Editing a minibinder against UmuD

The target is the error-prone repair protein UmuD from Microvirgula.

Target sequence: MPDAPRVAIPLAGVSVRAGLPSPAADFESEQLDLNDYLLRDAPSTIMYRVKGLSMIGCGIDEGDLLVIDRKLEAGHNDIVLAEIPGEGATVKRLYRKGGRVALLPENPDFEPMEFCGEQELLLVGVVTGCIKKFR

Starting binder sequence: MSYVDRLHLAFLQVYRERKARFERENPGDARRRRIFREILNRVENALQSIQNNPYSEEEQFRRMEAAMRRLMRRFPGVVDEEFFERFVRLLQ

A model of the two together, with the target as the first chain:
């Protein structure tokens, strides 16, 4: 598949160009393509819609759209999407340290999920971004 | 409002009613509080999957019902037939 065209969008309040003063109009000279900004590796990336409130403590809210990288190796404290056999799916903070493997909510109304080892953990991918739309 | 949102809100209404009744009858029962947190986790697992798959409303309900019936087996003193019947009535 050919890559999507770049859609360069001005980044407000950008720094001055090297060696030259920047007038106020030049504050928009730095450009940002959302795909380049959001996606570490487009072929490994999926989008995933948040349902529920278990991660509100880290700013992930109901209805947010998550950027998930399926090839990035998850480490301790990454936010991950995991499958829970027989129950569904969950977005949680991965605890993987000192022999303990757990999926931790970012909301005290929810219970940590403990695992007996890495084999029980069915990770889909690492959450690398979160998109909120207000309109 | 999406059907999965209706399932979620109906569940939460019954959940909150049952939690409030429990707190009145058994203040300070930490074991029951942990059970309520576990119930919330498991329902969100099901709803998370429903949200992100192209299921019909009928299949969404069947999957939510299956999740609730698993809760009835695991926590029968908290999620019982009255709970489920109340949930179904709120969807009507």
């Amino acid at each position: 598949m050919p890559d999507a065209p770049r859609v360069a969008i001005p980044l407000a309040g950008v720094s001055v160009r090297a060696g030259l003063p920047s007038p106020a109009a030049d504050f928009e000279s730095e450009q940002l393509d959302l795909n380049d900004y959001l996606l570490r590796d487009a072929p490994s990336t999926i989008m995933y819609r948040v349902k529920g409130l278990s991660m509100i403590g880290c700013g992930i809210d109901e209805g947010d759209l998550l950027v998930i990288d399926r090839k990035l190796e998850a480490g301790h404290n990454d936010i991950v999407l995991a499958e829970i056999p027989g129950e569904g799916a969950t977005v949680k903070r991965l605890y993987r340290k000192g022999g303990r493997v757990a999926l931790l909510p970012e909301n005290p109304d929810f219970e940590p999920m403990e695992f007996c080892g890495e084999q029980e953990l069915l990770l889909v991918g690492v959450v690398t971004g979160c998109i909120k739309k207000f309109r | 409002m999406s059907y999965v949102d209706r399932l979620h809100l109906a569940f939460l209404q019954v959940y909150r009613e049952r939690k409030a009744r429990f707190e009145r009858e058994n203040p300070g029962d930490a074991r029951r509080r942990r059970i309520f947190r576990e119930i919330l986790n498991r329902v969100e697992n099901a709803l998370q999957s429903i949200q992100n798959n192209p299921y019909s409303e009928e299949e969404q309900f069947r999957r939510m019902e299956a999740a609730m019936r698993r809760l009835m087996r695991r926590f029968p003193g908290v999620v019982d037939e009255e709970f489920f019947e109340r949930f179904v009535r709120l969807l009507q």

All structures and outcomes here come from computation, and none has been measured in an experiment.

The first design carries E44F/N45Q, both in the binder's second helix. Glu44 rests against target Gly52 and Phe110 and hydrogen-bonds to the backbone of Leu53 and Ser54, while binder Asn45 bonds to target Glu87 and the backbone of Ala89. Think of this pair as a large downgrade to predicted binding from the starting baseline. No reliable binding arrangement emerges. A phenyl ring cannot replace glutamate's hydrogen bonds, which may be the cause, although the edits are not tested separately.

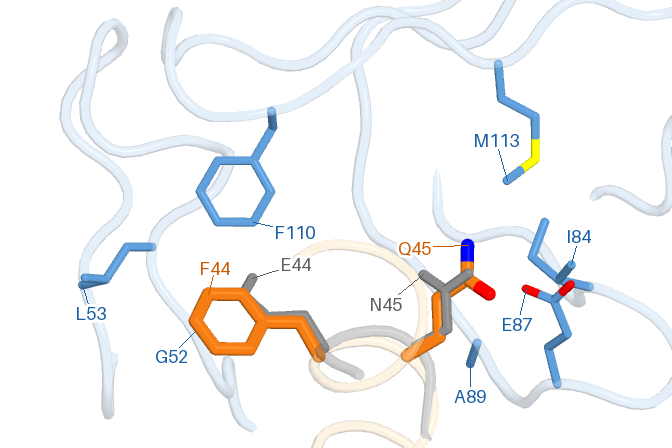
E44F/N45Q overlaid on the baseline pose near target Leu53, Glu87 and Phe110, with old side chains gray, new ones orange and target residues blue. Here and below, any dashes link polar atoms that lie close in one sampled model; the discussion ignores those that don't recur across predictions.

The next design, E44P, changes only binder Glu44, the link to the target's Leu53 loop. Its predicted affinity class is severely compromised, and the binder's placement becomes uncertain. Proline lacks the carboxylate and tends to kink a helix, so both lost bonding and distortion are plausible causes.

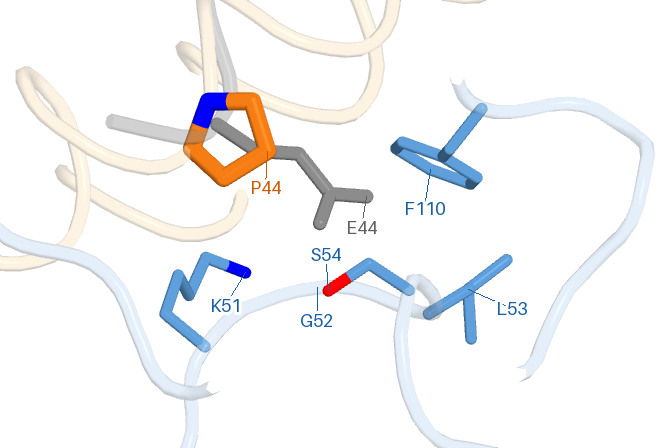
E44P overlaid near target Gly52, Leu53 and Ser54.

D5Y moves to the binder's first helix, where Asp5 forms a salt bridge with target Lys51 but also lies near the like charge of Glu62. Following D5Y, the modelled complex shows greatly impaired binding and has no dependable geometry. Keeping the salt bridge, or a small side chain, apparently matters more than relieving the repulsion.

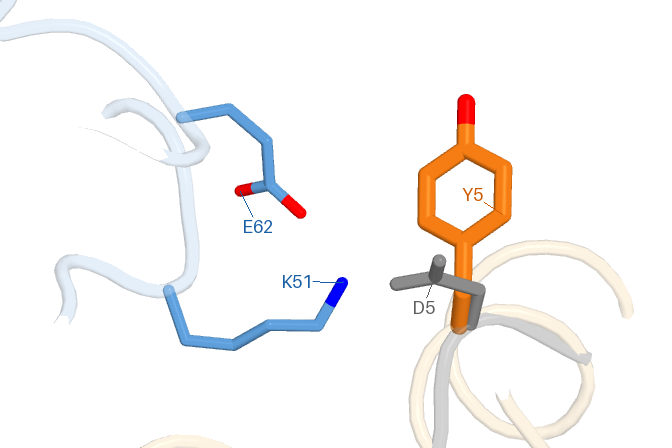
D5Y overlaid near target Lys51 and Glu62.

About a turn along, H8E replaces binder His8, which lies against target Lys51 and hydrogen-bonds to it. Predicted affinity after H8E stands far below that of the baseline, with no well-defined complex. Glutamate might seem a natural partner for lysine, but it gives up the ring's packing and probably brings too much negative charge near binder Asp5 and target Glu62.

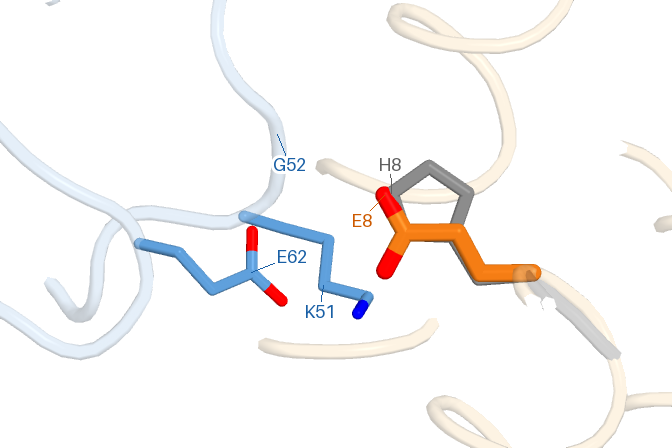
H8E overlaid near target Lys51 and Glu62.

E38D/N45Y pairs a change at binder Glu38, which only grazes target Glu111, with one at binder Asn45, beside target Glu87 and Ala89. This design is predicted to underperform the baseline badly in binding the target. It finds no convincing position. Tyrosine may be too wide and rigid to fit against the target's strand, though the shortening at 38 could contribute.

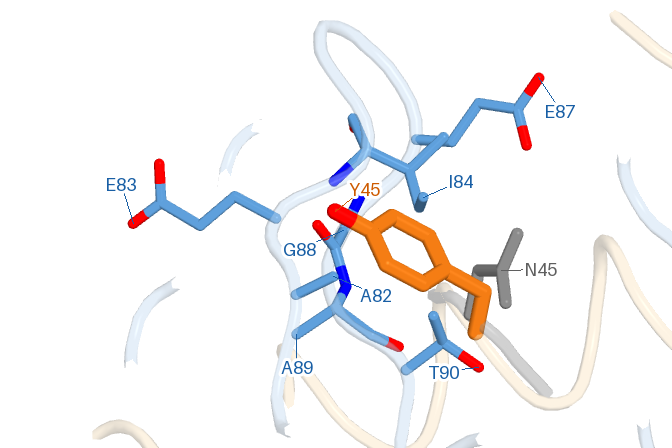
N45Y overlaid near target Ile84, Glu87 and Ala89.

Q48F alters binder Gln48, which touches target Tyr48, Val50, Lys51 and Ala89 and hydrogen-bonds to the backbone of Arg49 and Lys51. The edit renders the binder much more potent in predicted binding, and this design becomes the baseline. Phe48 keeps the packing partners and also reaches target Leu81 and Val91. The hydrogen bonds disappear, and binder Asn52 stops packing against target Arg49. Burying a ring among these nonpolar strand residues evidently repays those losses: a polar residue can make good bonds and still leave a hydrophobic pocket underfilled.

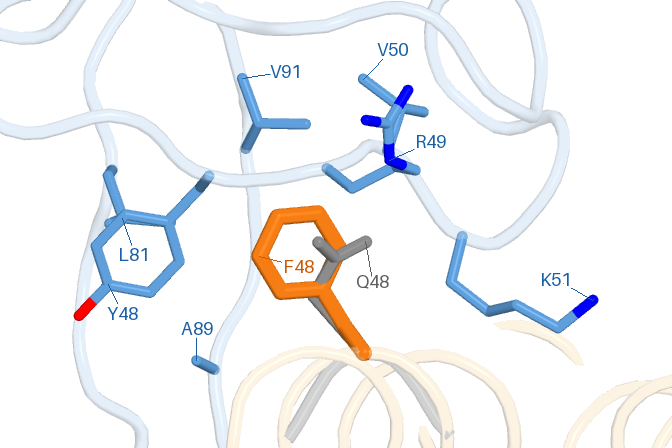
Q48F among target Tyr48, Val50, Leu81, Ala89 and Val91.

With Phe48 in place, L40N/L47Y changes binder Leu40, which leans on target Phe110, and binder Leu47, which just brushes target Lys51. Think of these edits as a steep downgrade to computed binding. The model cannot place the binder with confidence. Asparagine is probably a poor cover for an aromatic ring, and tyrosine may crowd position 47; either could be responsible.

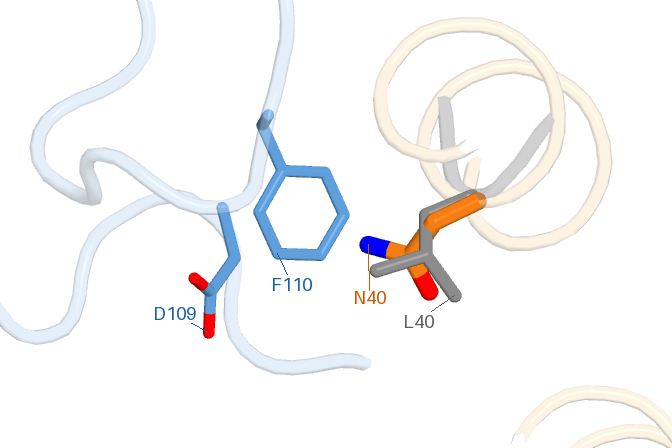
L40N overlaid near target Asp109 and Phe110.

R37Y/N41S edits the binder residues facing the target loop from Asp109 to Glu111. Arg37 lies along that loop and forms a salt bridge with Glu111, while binder Asn41 touches Phe110 and Glu111 and bonds to the latter's backbone. The predicted affinity class is heavily compromised, with no trustworthy arrangement. Tyrosine offers the acidic loop no positive charge, and serine may be too short to reach the backbone.

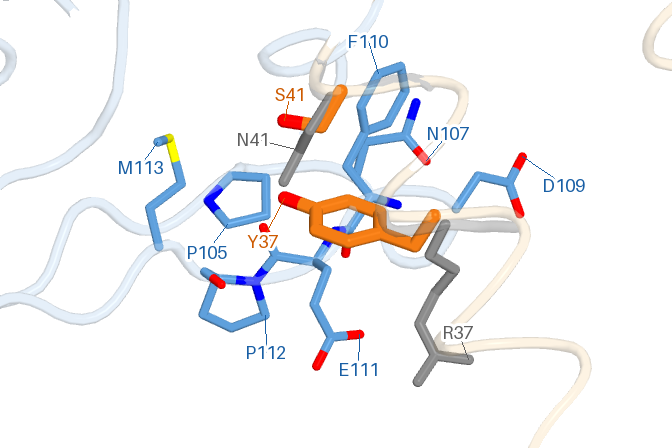
R37Y/N41S overlaid near target Asp109, Phe110 and Glu111.

R42Q removes the charge from binder Arg42, which packs against target Glu87 and forms a salt bridge with it. Following R42Q, the complex shows sharply impaired binding in the prediction. Gln42 makes no lasting contact with the target, and binder Asn41 no longer packs against target Phe110. This single edit suggests that polarity is not enough here, and that arginine's charge and reach help seat the helix.

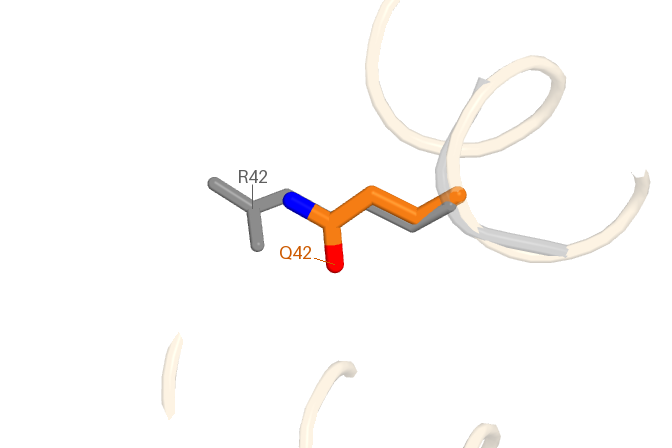
R42Q with the baseline binder laid onto the new pose and no target residue near enough to draw.

In E44Y/L47V, the edits fall on binder Glu44, now bonded to the target's Leu53 backbone and touching Gly52 and Phe110, and on binder Leu47, at the edge of target Lys51. Computed affinity stands far below that of the baseline, and the binding geometry is unresolved. Every replacement of the acid so far has fared poorly, suggesting that this loop prefers a carboxylate. Valine, which suits helices less well than leucine, may add to the loss.

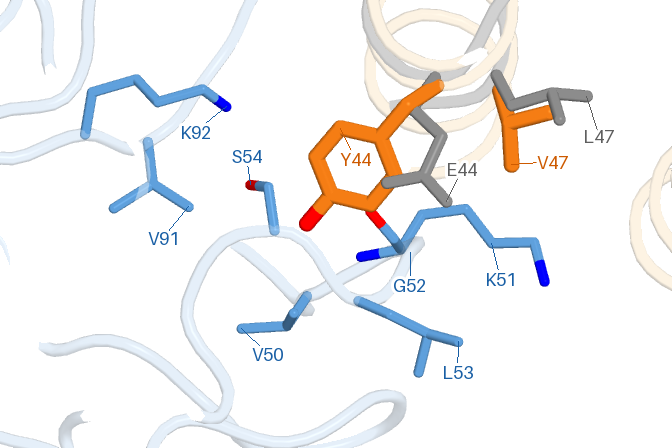
E44Y/L47V overlaid near target Lys51, Gly52 and Leu53.

N41L/L47W puts nonpolar side chains in place of binder Asn41, bonded to the target's Glu111 backbone, and binder Leu47, in slight contact with target Lys51. The design is expected to underperform the baseline by a wide margin, and yields no credible complex. Leucine resembles asparagine in size, but its side chain cannot hydrogen-bond. That loss, tryptophan's bulk or both could explain the result.

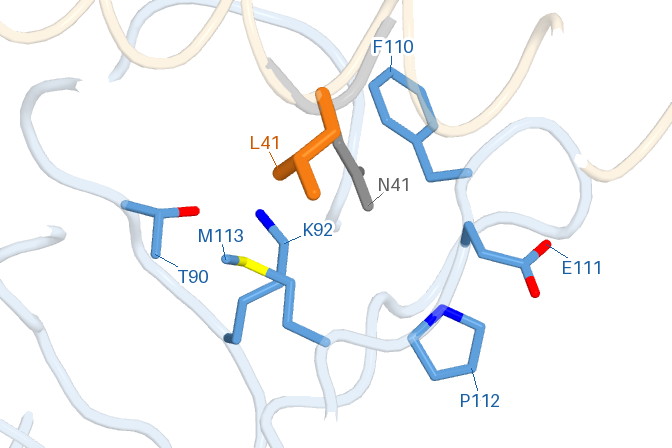
N41L overlaid near target Phe110, Glu111 and Met113.

L40H/F48Y changes binder Leu40, on target Phe110, and binder Phe48, in the pocket that includes target Leu81 and Val91. The pair renders the binder far less potent in modelled binding, leaving its position in doubt. Both edits add polarity to a nonpolar contact. Burying tyrosine's hydroxyl without a partner could be costly, but its effect cannot be separated from the histidine's.

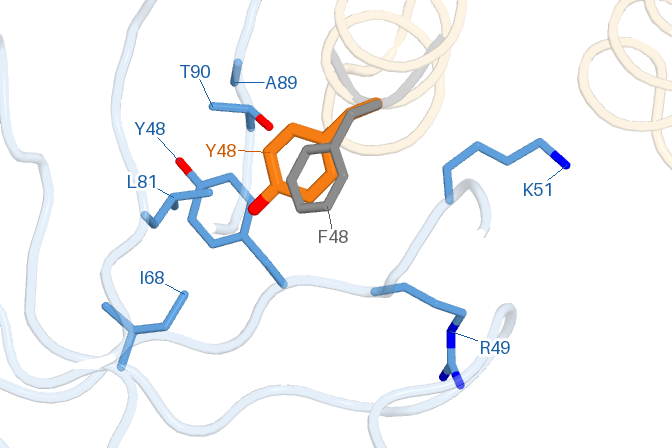
F48Y overlaid near target Tyr48, Leu81 and Ala89.

E44D/N45M returns to binder Glu44, at the target's Leu53 loop, and binder Asn45, bonded to target Glu87 and Ala89. Think of this pair as an upgrade to predicted binding; both edits join Phe48 in the baseline. Asp44 keeps glutamate's contacts with a shorter side chain. Met45 gives up asparagine's hydrogen bonds but spreads over target Ile84, Glu87, Gly88, Ala89, Thr90 and Met113.

The neighbors adjust too. Binder Ser49 gains a bond to the target's Ala89 backbone, binder Arg70 gains a salt bridge with Glu87, and binder Asn52 again packs against Arg49. Meanwhile binder Ala46 loses its backbone bond to target Glu87, and binder Asn41 and Phe48 stop packing against Glu111 and Val50, respectively. Flexible methionine filling a nonpolar patch is a likely reason for the gain, though neither edit is tested alone.

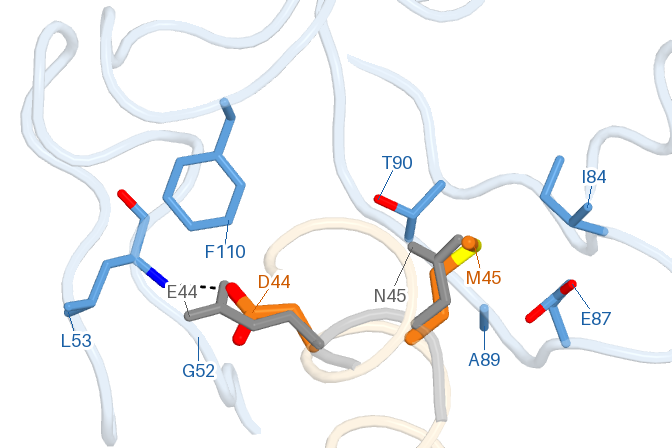
E44D/N45M near target Leu53, Ile84, Thr90 and Phe110.

R34F/R37N replaces binder Arg34 and Arg37, which both pack against target Glu111 and form salt bridges with it; Arg37 also touches Asp109 and Phe110. The predicted affinity class is strongly compromised, and no clear binding mode appears. As with R37Y/N41S, positive charge is withdrawn from an acidic loop, which probably weakens this end of the interface.

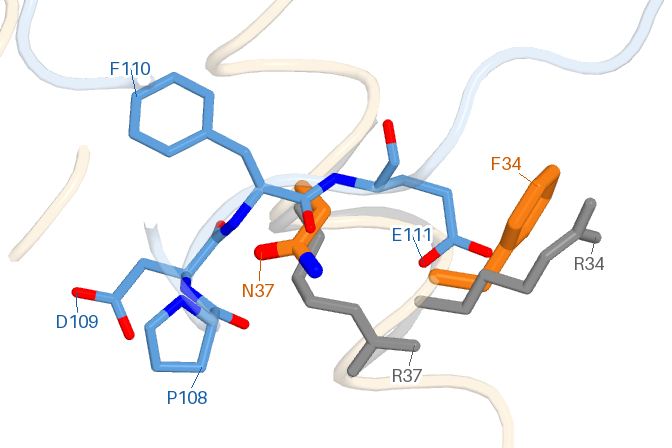
R34F/R37N overlaid near target Asp109, Phe110 and Glu111.

L40F enlarges binder Leu40, which in this baseline touches target Asp109 as well as Phe110. Following L40F, the computed complex shows much poorer binding and an unreliable geometry. Since phenylalanine is also nonpolar, hydrophobicity alone seems insufficient. Leucine's size and shape probably matter, which would also fit the designs with asparagine and histidine here.

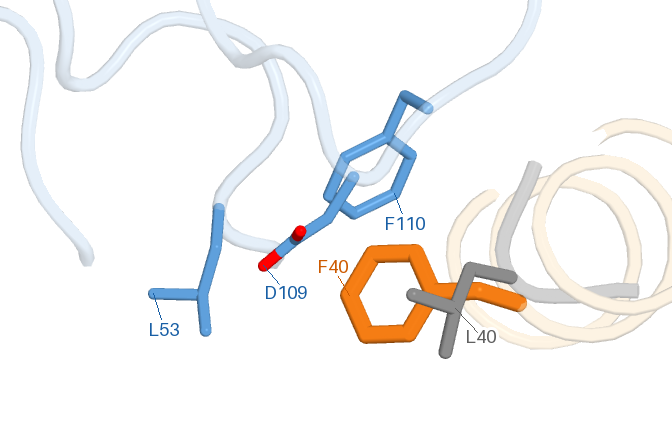
L40F overlaid near target Leu53, Asp109 and Phe110.

M45L/A46R changes binder Met45, on the patch from target Ile84 to Met113, and binder Ala46, which scarcely meets target Glu87. Predicted affinity stands below that of the baseline. Leu45 keeps most of the packing and makes a backbone bond with target Ala89, but misses Met113. Arg46 lies against target Glu87 and bonds to the backbone there and at Gly86. Binder Asn41 and Phe48 recover their packing on target Glu111 and Val50, while binder Ser49 loses its bond to Ala89. Methionine's reach may be worth more than the added contacts, although arginine could carry a cost of its own.

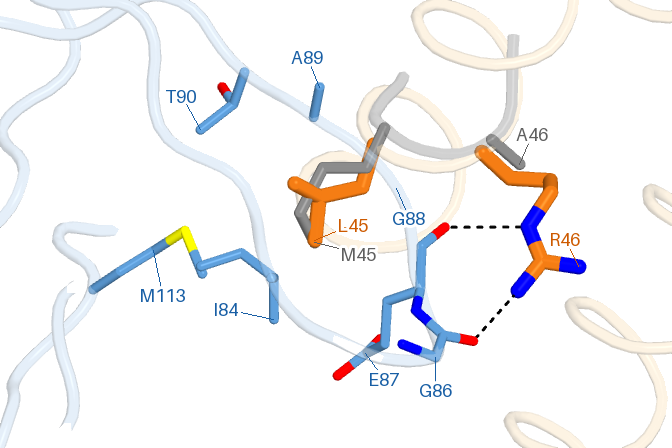
M45L/A46R near target Ile84, Gly86, Glu87 and Met113.

V4A trims binder Val4, in the first helix, which has only a glancing contact with target Lys51. The design is predicted to underperform the baseline greatly. Ala4 has no persistent target contact, and binder His8, Asp44 and Ser49 lose their hydrogen bonds to target Lys51, Leu53 and Ala89, respectively. Valine's own contact does not explain so large an effect; it may help position the helices.

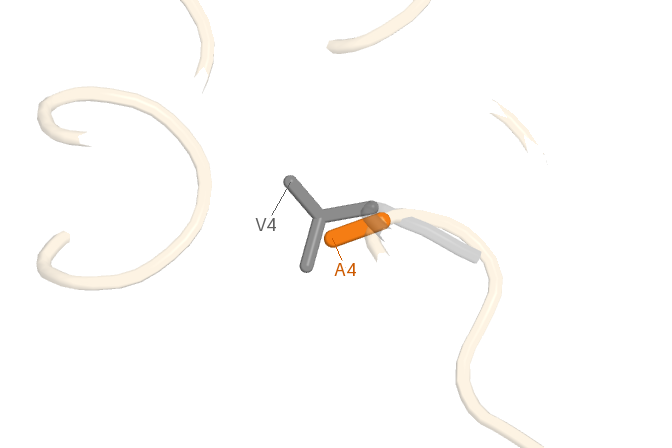
V4A with the baseline binder laid onto the new pose and no target residue near enough to draw.

The best design overall carries E44D/N45M/Q48F. It is predicted to bind far better than the starting binder, with a confidently modelled interface.

Final binder sequence: MSYVDRLHLAFLQVYRERKARFERENPGDARRRRIFREILNRVDMALFSIQNNPYSEEEQFRRMEAAMRRLMRRFPGVVDEEFFERFVRLLQ

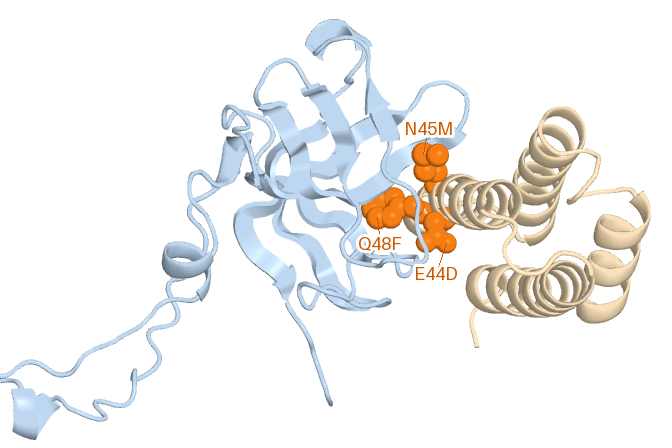
The final complex, with the target pale blue, the binder pale orange and the side chains changed by E44D/N45M/Q48F as orange spheres.

The predictions favor a binder whose second helix fills the nonpolar patches on UmuD's strands. Phenylalanine at binder position 48, reaching target Leu81 and Val91, has the clearest support. Methionine at 45, stretching to target Ile84 and Met113, is favored together with aspartate at 44, which keeps an acid at the target's Leu53 backbone. Binder position 40 does best with leucine against target Phe110.

Around this center, the predictions favor complementary polar groups: binder Arg34 and Arg37 for target Glu111, Asn41 for that residue's backbone, Arg42 for target Glu87, and Asp5 and His8 for target Lys51. They disfavor removing those charges, adding an acid at binder position 8, proline at 44, phenylalanine at 40 and trimming Val4. With less certainty, because the edits came in pairs, they also argue against aromatic rings at 44, tyrosine at 45 or 48, and replacing Leu47.